Interviewer: The target is ribosome-binding factor A from Spirochaetota, and the binder is an antibody Fv. The site is mainly a helix near the target's N-terminus, with neighboring loops.

The target sequence is: MNEIRLKRVESLIRDKVSSLIMMGEVKDPRVDSTITLTRVKAAGDLASARVWVSSFGGEEATQRAVKGLNNAAGFIQSRLGKEIHMRNTPKLYFSADNSIREGLMVNQLIDEVVSSTSHEDDGVN

The starting heavy and light chains are: VH: QVQLVQSGAEVKKPGASVKVSCKGSGYTFTVHYMHWVRQAPGQRLEWIGEIGPKSGETKYNQKFKGRVTLTVDISASTAYMELSSLRSEDTAVYYCAREEHFLLQPLIDIWGQGTLVTVSS VL: DVVMTQSPLSLPVTPGEPASISCRSSQSLLDDDGWNNLNWYLQKPGQSPQLLIYGASNRFSGVPDRFSGSGSGTDFTLKISRVEAEDVGVYYCMQLSEYPFTFGQGTKVEIK

How should we read the results?

Designer: Every structure and binding outcome here is computed rather than measured. Numbering is sequential along each chain, and each step is compared with the parent sequence, the best design so far.

Interviewer: Should light D33W be considered a downgrade from the parent sequence?

Designer: Yes, a large predicted downgrade. Light Asp33, in CDR-L1, forms a salt bridge with target Arg5. Tryptophan replaces that negative charge with a bulky ring, and the variant has no reliable pose. Lost charge, crowding or both could be responsible.

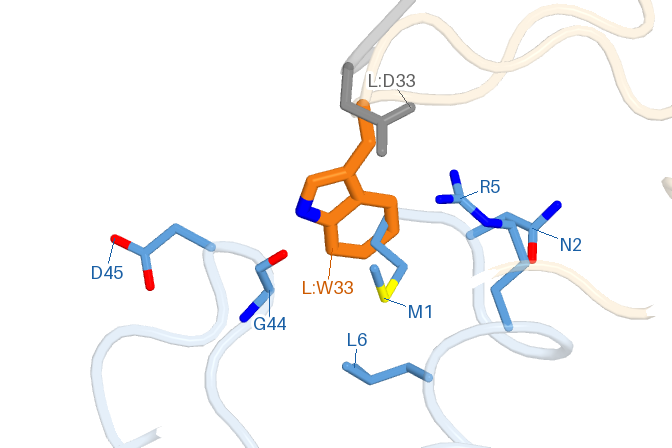
Light D33W laid onto the earlier pose, with the old side chain gray, the new one orange, and target residues, including Met1, Asn2 and Arg5, blue. These views use one predicted model apiece and draw its polar contacts as dashes; the description keeps to bonds found in a majority of the models.

Interviewer: Is the interaction likely to be reinforced by light D31G?

Designer: No, it is predicted to be badly undermined. Light Asp31, in the same loop, rests against and hydrogen-bonds to target Asn2, and forms a salt bridge with target Arg5. Glycine has no side chain to do this and may also loosen the loop. The binder can no longer be placed with confidence.

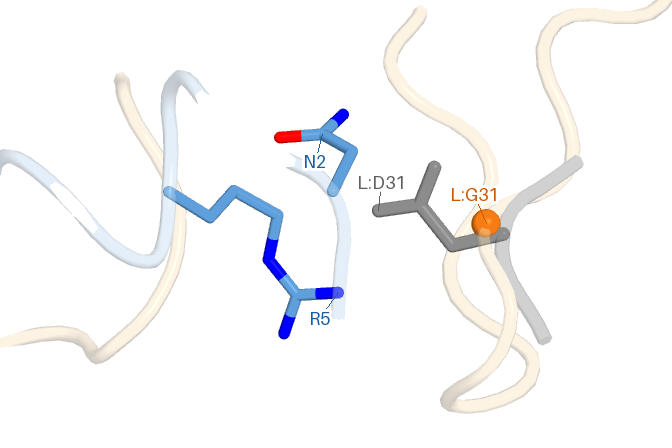
Light D31G laid onto the earlier pose, beside target Asn2 and Arg5.

Interviewer: Could light Y99D cost the binder some of its grip?

Designer: Yes, the modelled grip loosens sharply. Light Tyr99, in CDR-L3, lies against target Ile4. A short, charged aspartate is probably a poor partner for that hydrophobic side chain, though the new pose is too uncertain to confirm it.

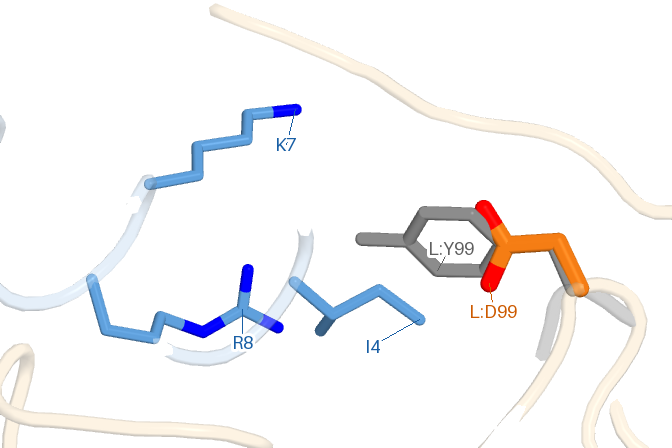
Light Y99D laid onto the earlier pose, near target Ile4, Lys7 and Arg8.

Interviewer: Does heavy H101I count as a downgrade?

Designer: Yes, a severe one in the prediction. Heavy His101, in CDR-H3, sits against target Leu12, and with isoleucine no dependable pose emerges. Hydrophobicity alone seems insufficient here: a branched side chain may fit poorly where a flat ring sits.

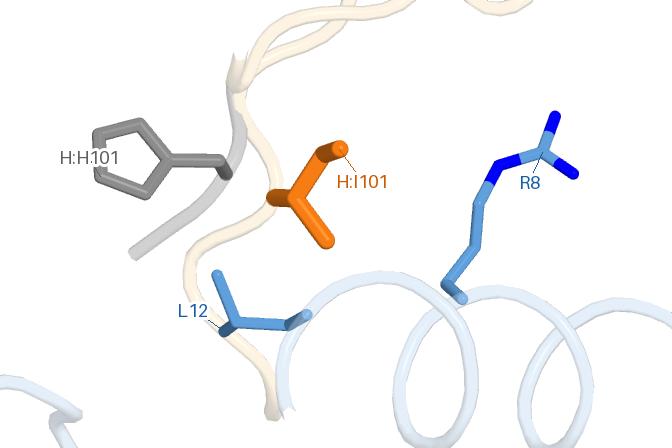
Heavy H101I laid onto the earlier pose, beside target Arg8 and Leu12.

Interviewer: Is heavy E99V likely to strengthen the interaction?

Designer: No, it is expected to weaken it greatly. Heavy Glu99, in CDR-H3, lies along target Arg8 and forms a salt bridge with it. Valine is shorter and uncharged, which plausibly explains why the variant finds no convincing pose.

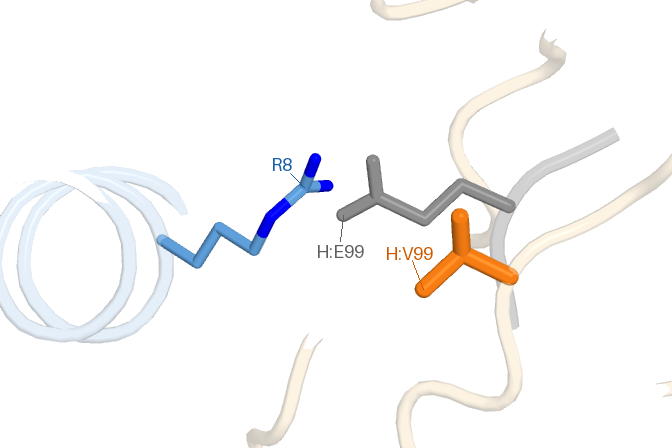
Heavy E99V with target Arg8.

Interviewer: Could heavy P106I loosen the binder's hold?

Designer: No, the predicted hold tightens. Heavy Pro106, in CDR-H3, touches target Ile4. Isoleucine keeps that contact and also reaches target Arg8, while the backbone of heavy Leu104 gains a hydrogen bond to target Arg5. A larger hydrophobic side chain, free of proline's backbone constraint, may let the loop settle against the helix. This change enters the parent sequence.

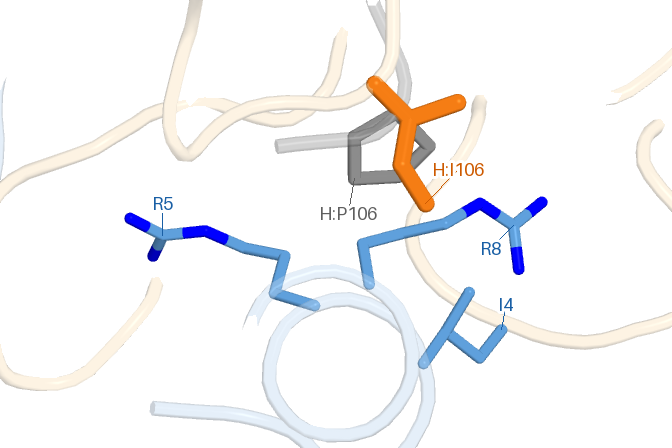
Heavy P106I with target Ile4, Arg5 and Arg8.

Interviewer: Is light D31Q a downgrade from that new parent sequence?

Designer: Yes, a large computed downgrade. Glutamine still touches target Asn2, but loses aspartate's hydrogen bond to it and the salt bridge with target Arg5. The pose shifts: heavy Leu104 leaves target Met86, heavy Ile106 leaves target Arg8, and light Trp35 leaves target Arg5. A new hydrogen bond from light Tyr99 to target Arg8 does not compensate. Together with the glycine result, this suggests the aspartate anchors the pose.

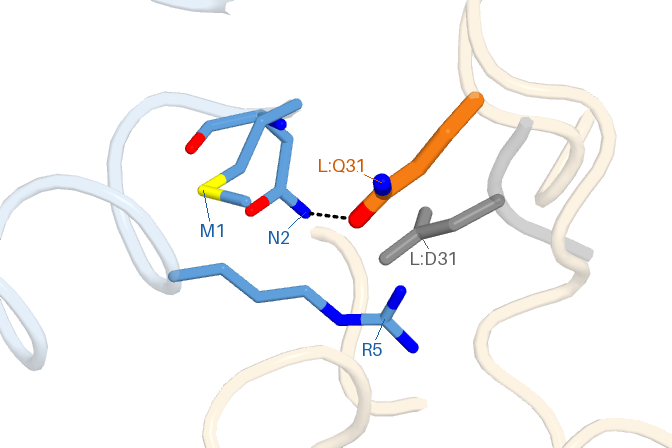
Light D31Q with target Met1, Asn2 and Arg5.

Interviewer: Is light D33E likely to reinforce the interaction?

Designer: No, it is predicted to undermine it. In the parent sequence, light Asp33 has its salt bridge with target Arg5 and a backbone hydrogen bond to target Arg87. Glutamate only grazes those residues and target Met1, and light Asp31 loses its contacts with target Asn2. The charge is unchanged, so the extra length probably spoils the geometry.

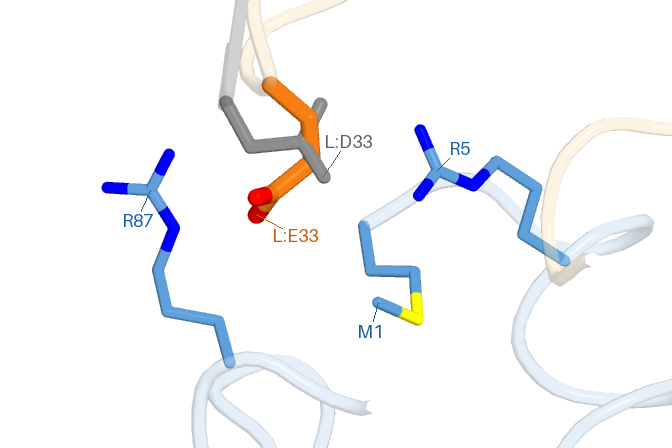
Light D33E with target Met1, Arg5 and Arg87.

Interviewer: Could light D33Q cost some grip?

Designer: Yes, the modelled grip loosens. Glutamine settles against target Met1 and gives up aspartate's bonds to target Arg5 and Arg87. Light Asp31 again parts from target Asn2. Taken together, the replacements at light position 33 suggest it needs both negative charge and a short reach.

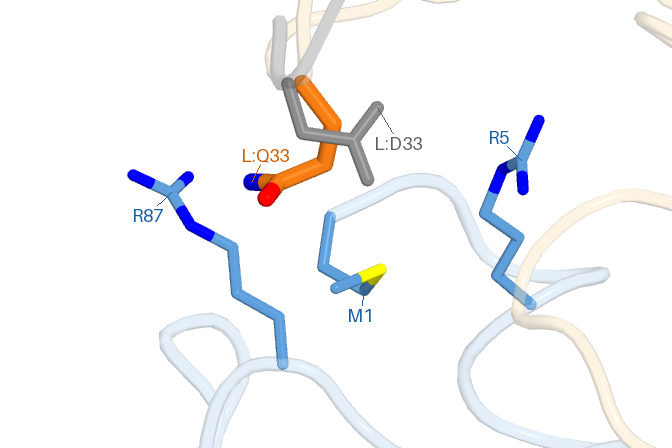
Light D33Q with target Met1, Arg5 and Arg87.

Interviewer: Should we consider heavy H101F a downgrade?

Designer: No, a predicted upgrade. Where histidine touches target Leu12, phenylalanine covers target Arg8, Val9 and Leu12. Heavy Leu104 also gains contact with target Met1 and Leu46. Since isoleucine fares so poorly here, the likely advantage is a side chain that is flat as well as hydrophobic. The change is carried forward.

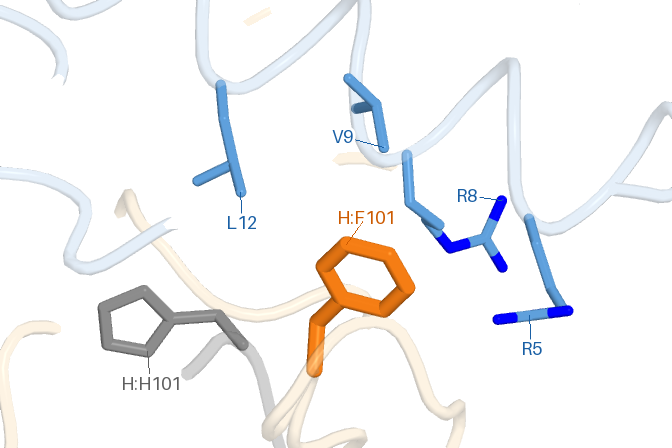
Heavy H101F, with the old binder laid onto the new pose, beside target Arg5, Arg8, Val9 and Leu12.

Interviewer: Is light L96K likely to strengthen the interaction?

Designer: No, predicted binding stays about the same. Leucine and lysine alike only brush target Asn2 and Ile4 from this CDR-L3 position. A salt bridge between heavy Glu57 and target Lys7 disappears at little apparent cost. The parent sequence keeps leucine.

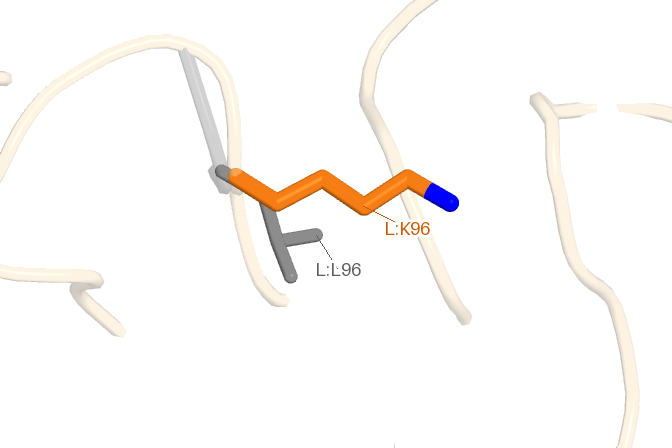
Light L96K, with no target residue close enough to be drawn.

Interviewer: Could heavy G52K and light W35V, made together, cost some grip?

Designer: No, the computed grip tightens. Heavy Gly52, in CDR-H2, has no consistent target contact, whereas the long, positive lysine hydrogen-bonds to target Ser11 and forms a salt bridge with target Asp15. In CDR-L1, the smaller light Val35 touches target Arg5, as tryptophan does.

Elsewhere, heavy Val31 meets target Asp15 and light Tyr99 hydrogen-bonds to target Arg8, while heavy Ile106 loses target Ile4. The lysine's bonds offer a plausible explanation, but neither change appears alone, so the credit cannot be divided. Both join the parent sequence.

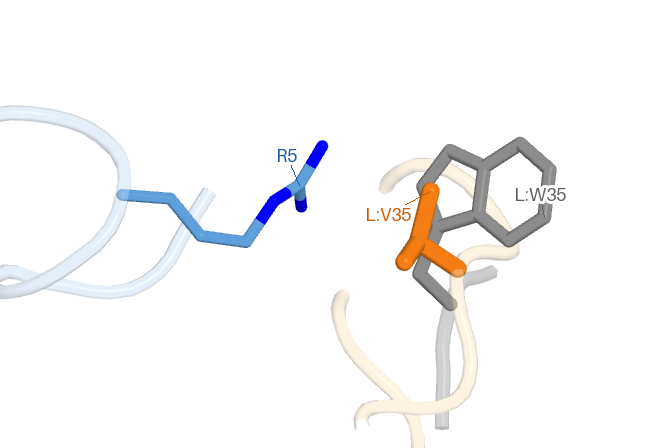
Light W35V with target Arg5.

Interviewer: Does light E98I amount to a downgrade?

Designer: No, the prediction is essentially a lateral move. Either side chain at this CDR-L3 position only skims target Ile4, so trading charge for hydrophobic bulk probably has little to act on. Glutamate stays.

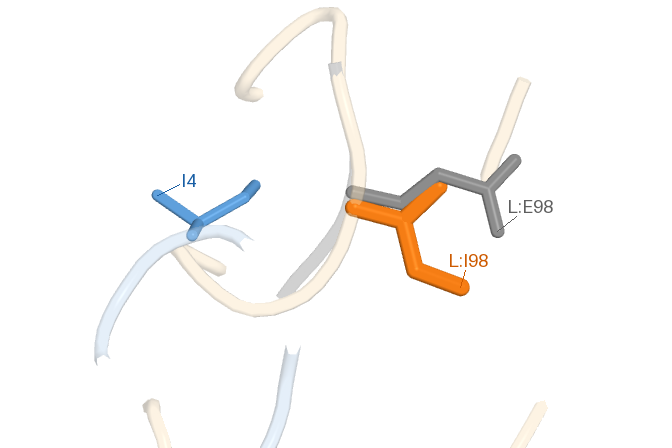
Light E98I with target Ile4.

Interviewer: Is the interaction likely to be reinforced by heavy L103T?

Designer: No, it is expected to remain much as it is. Heavy Leu103, in CDR-H3, leans on target His85, while the smaller, polar threonine makes no lasting contact. That packing appears to contribute little. The parent sequence retains leucine.

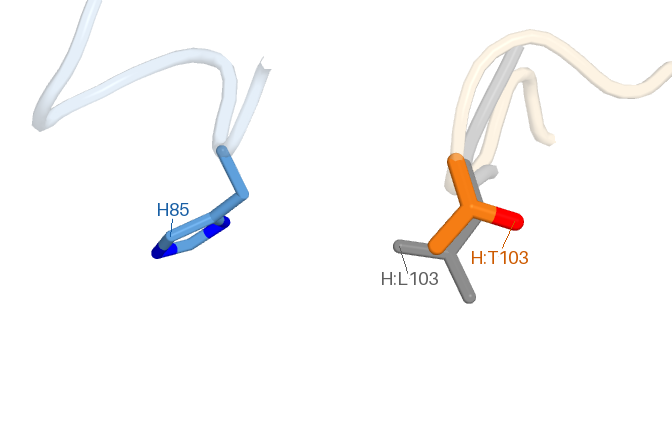
Heavy L103T with target His85.

Interviewer: Which design comes out best overall?

Designer: The one combining heavy G52K, H101F and P106I with light W35V. It is predicted to bind far better than the start, with a confidently modelled interface.

Its sequence is: VH: QVQLVQSGAEVKKPGASVKVSCKGSGYTFTVHYMHWVRQAPGQRLEWIGEIKPKSGETKYNQKFKGRVTLTVDISASTAYMELSSLRSEDTAVYYCAREEFFLLQILIDIWGQGTLVTVSS VL: DVVMTQSPLSLPVTPGEPASISCRSSQSLLDDDGVNNLNWYLQKPGQSPQLLIYGASNRFSGVPDRFSGSGSGTDFTLKISRVEAEDVGVYYCMQLSEYPFTFGQGTKVEIK

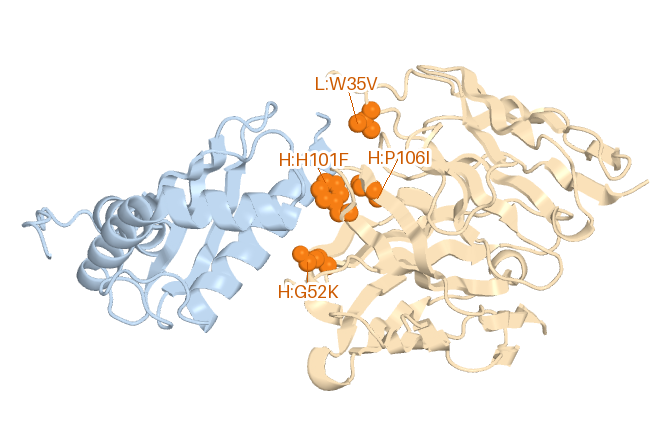
The whole final complex, with the target pale blue, the binder pale orange, and side chains that differ from the start as orange spheres.

Interviewer: What does this target want from a binder?

Designer: The predictions favor acidic partners for its helix arginines: aspartates at light 31 and 33 for target Arg5, and glutamate at heavy 99 for target Arg8, which also pairs with heavy Glu50.

Around those charges, they favor well-shaped packing: heavy Phe101 across target Arg8, Val9 and Leu12, heavy Ile106 against target Arg8, and light Tyr99 against target Ile4. Heavy Lys52, reaching target Ser11 and Asp15, is favored in combination with light Val35. Light 96, light 98 and heavy 103 seem more tolerant.

They argue against neutralizing light Asp31, light Asp33 or heavy Glu99, lengthening light Asp33 even with its charge intact, putting aspartate at light 99, or replacing the ring at heavy 101 with a branched side chain like isoleucine.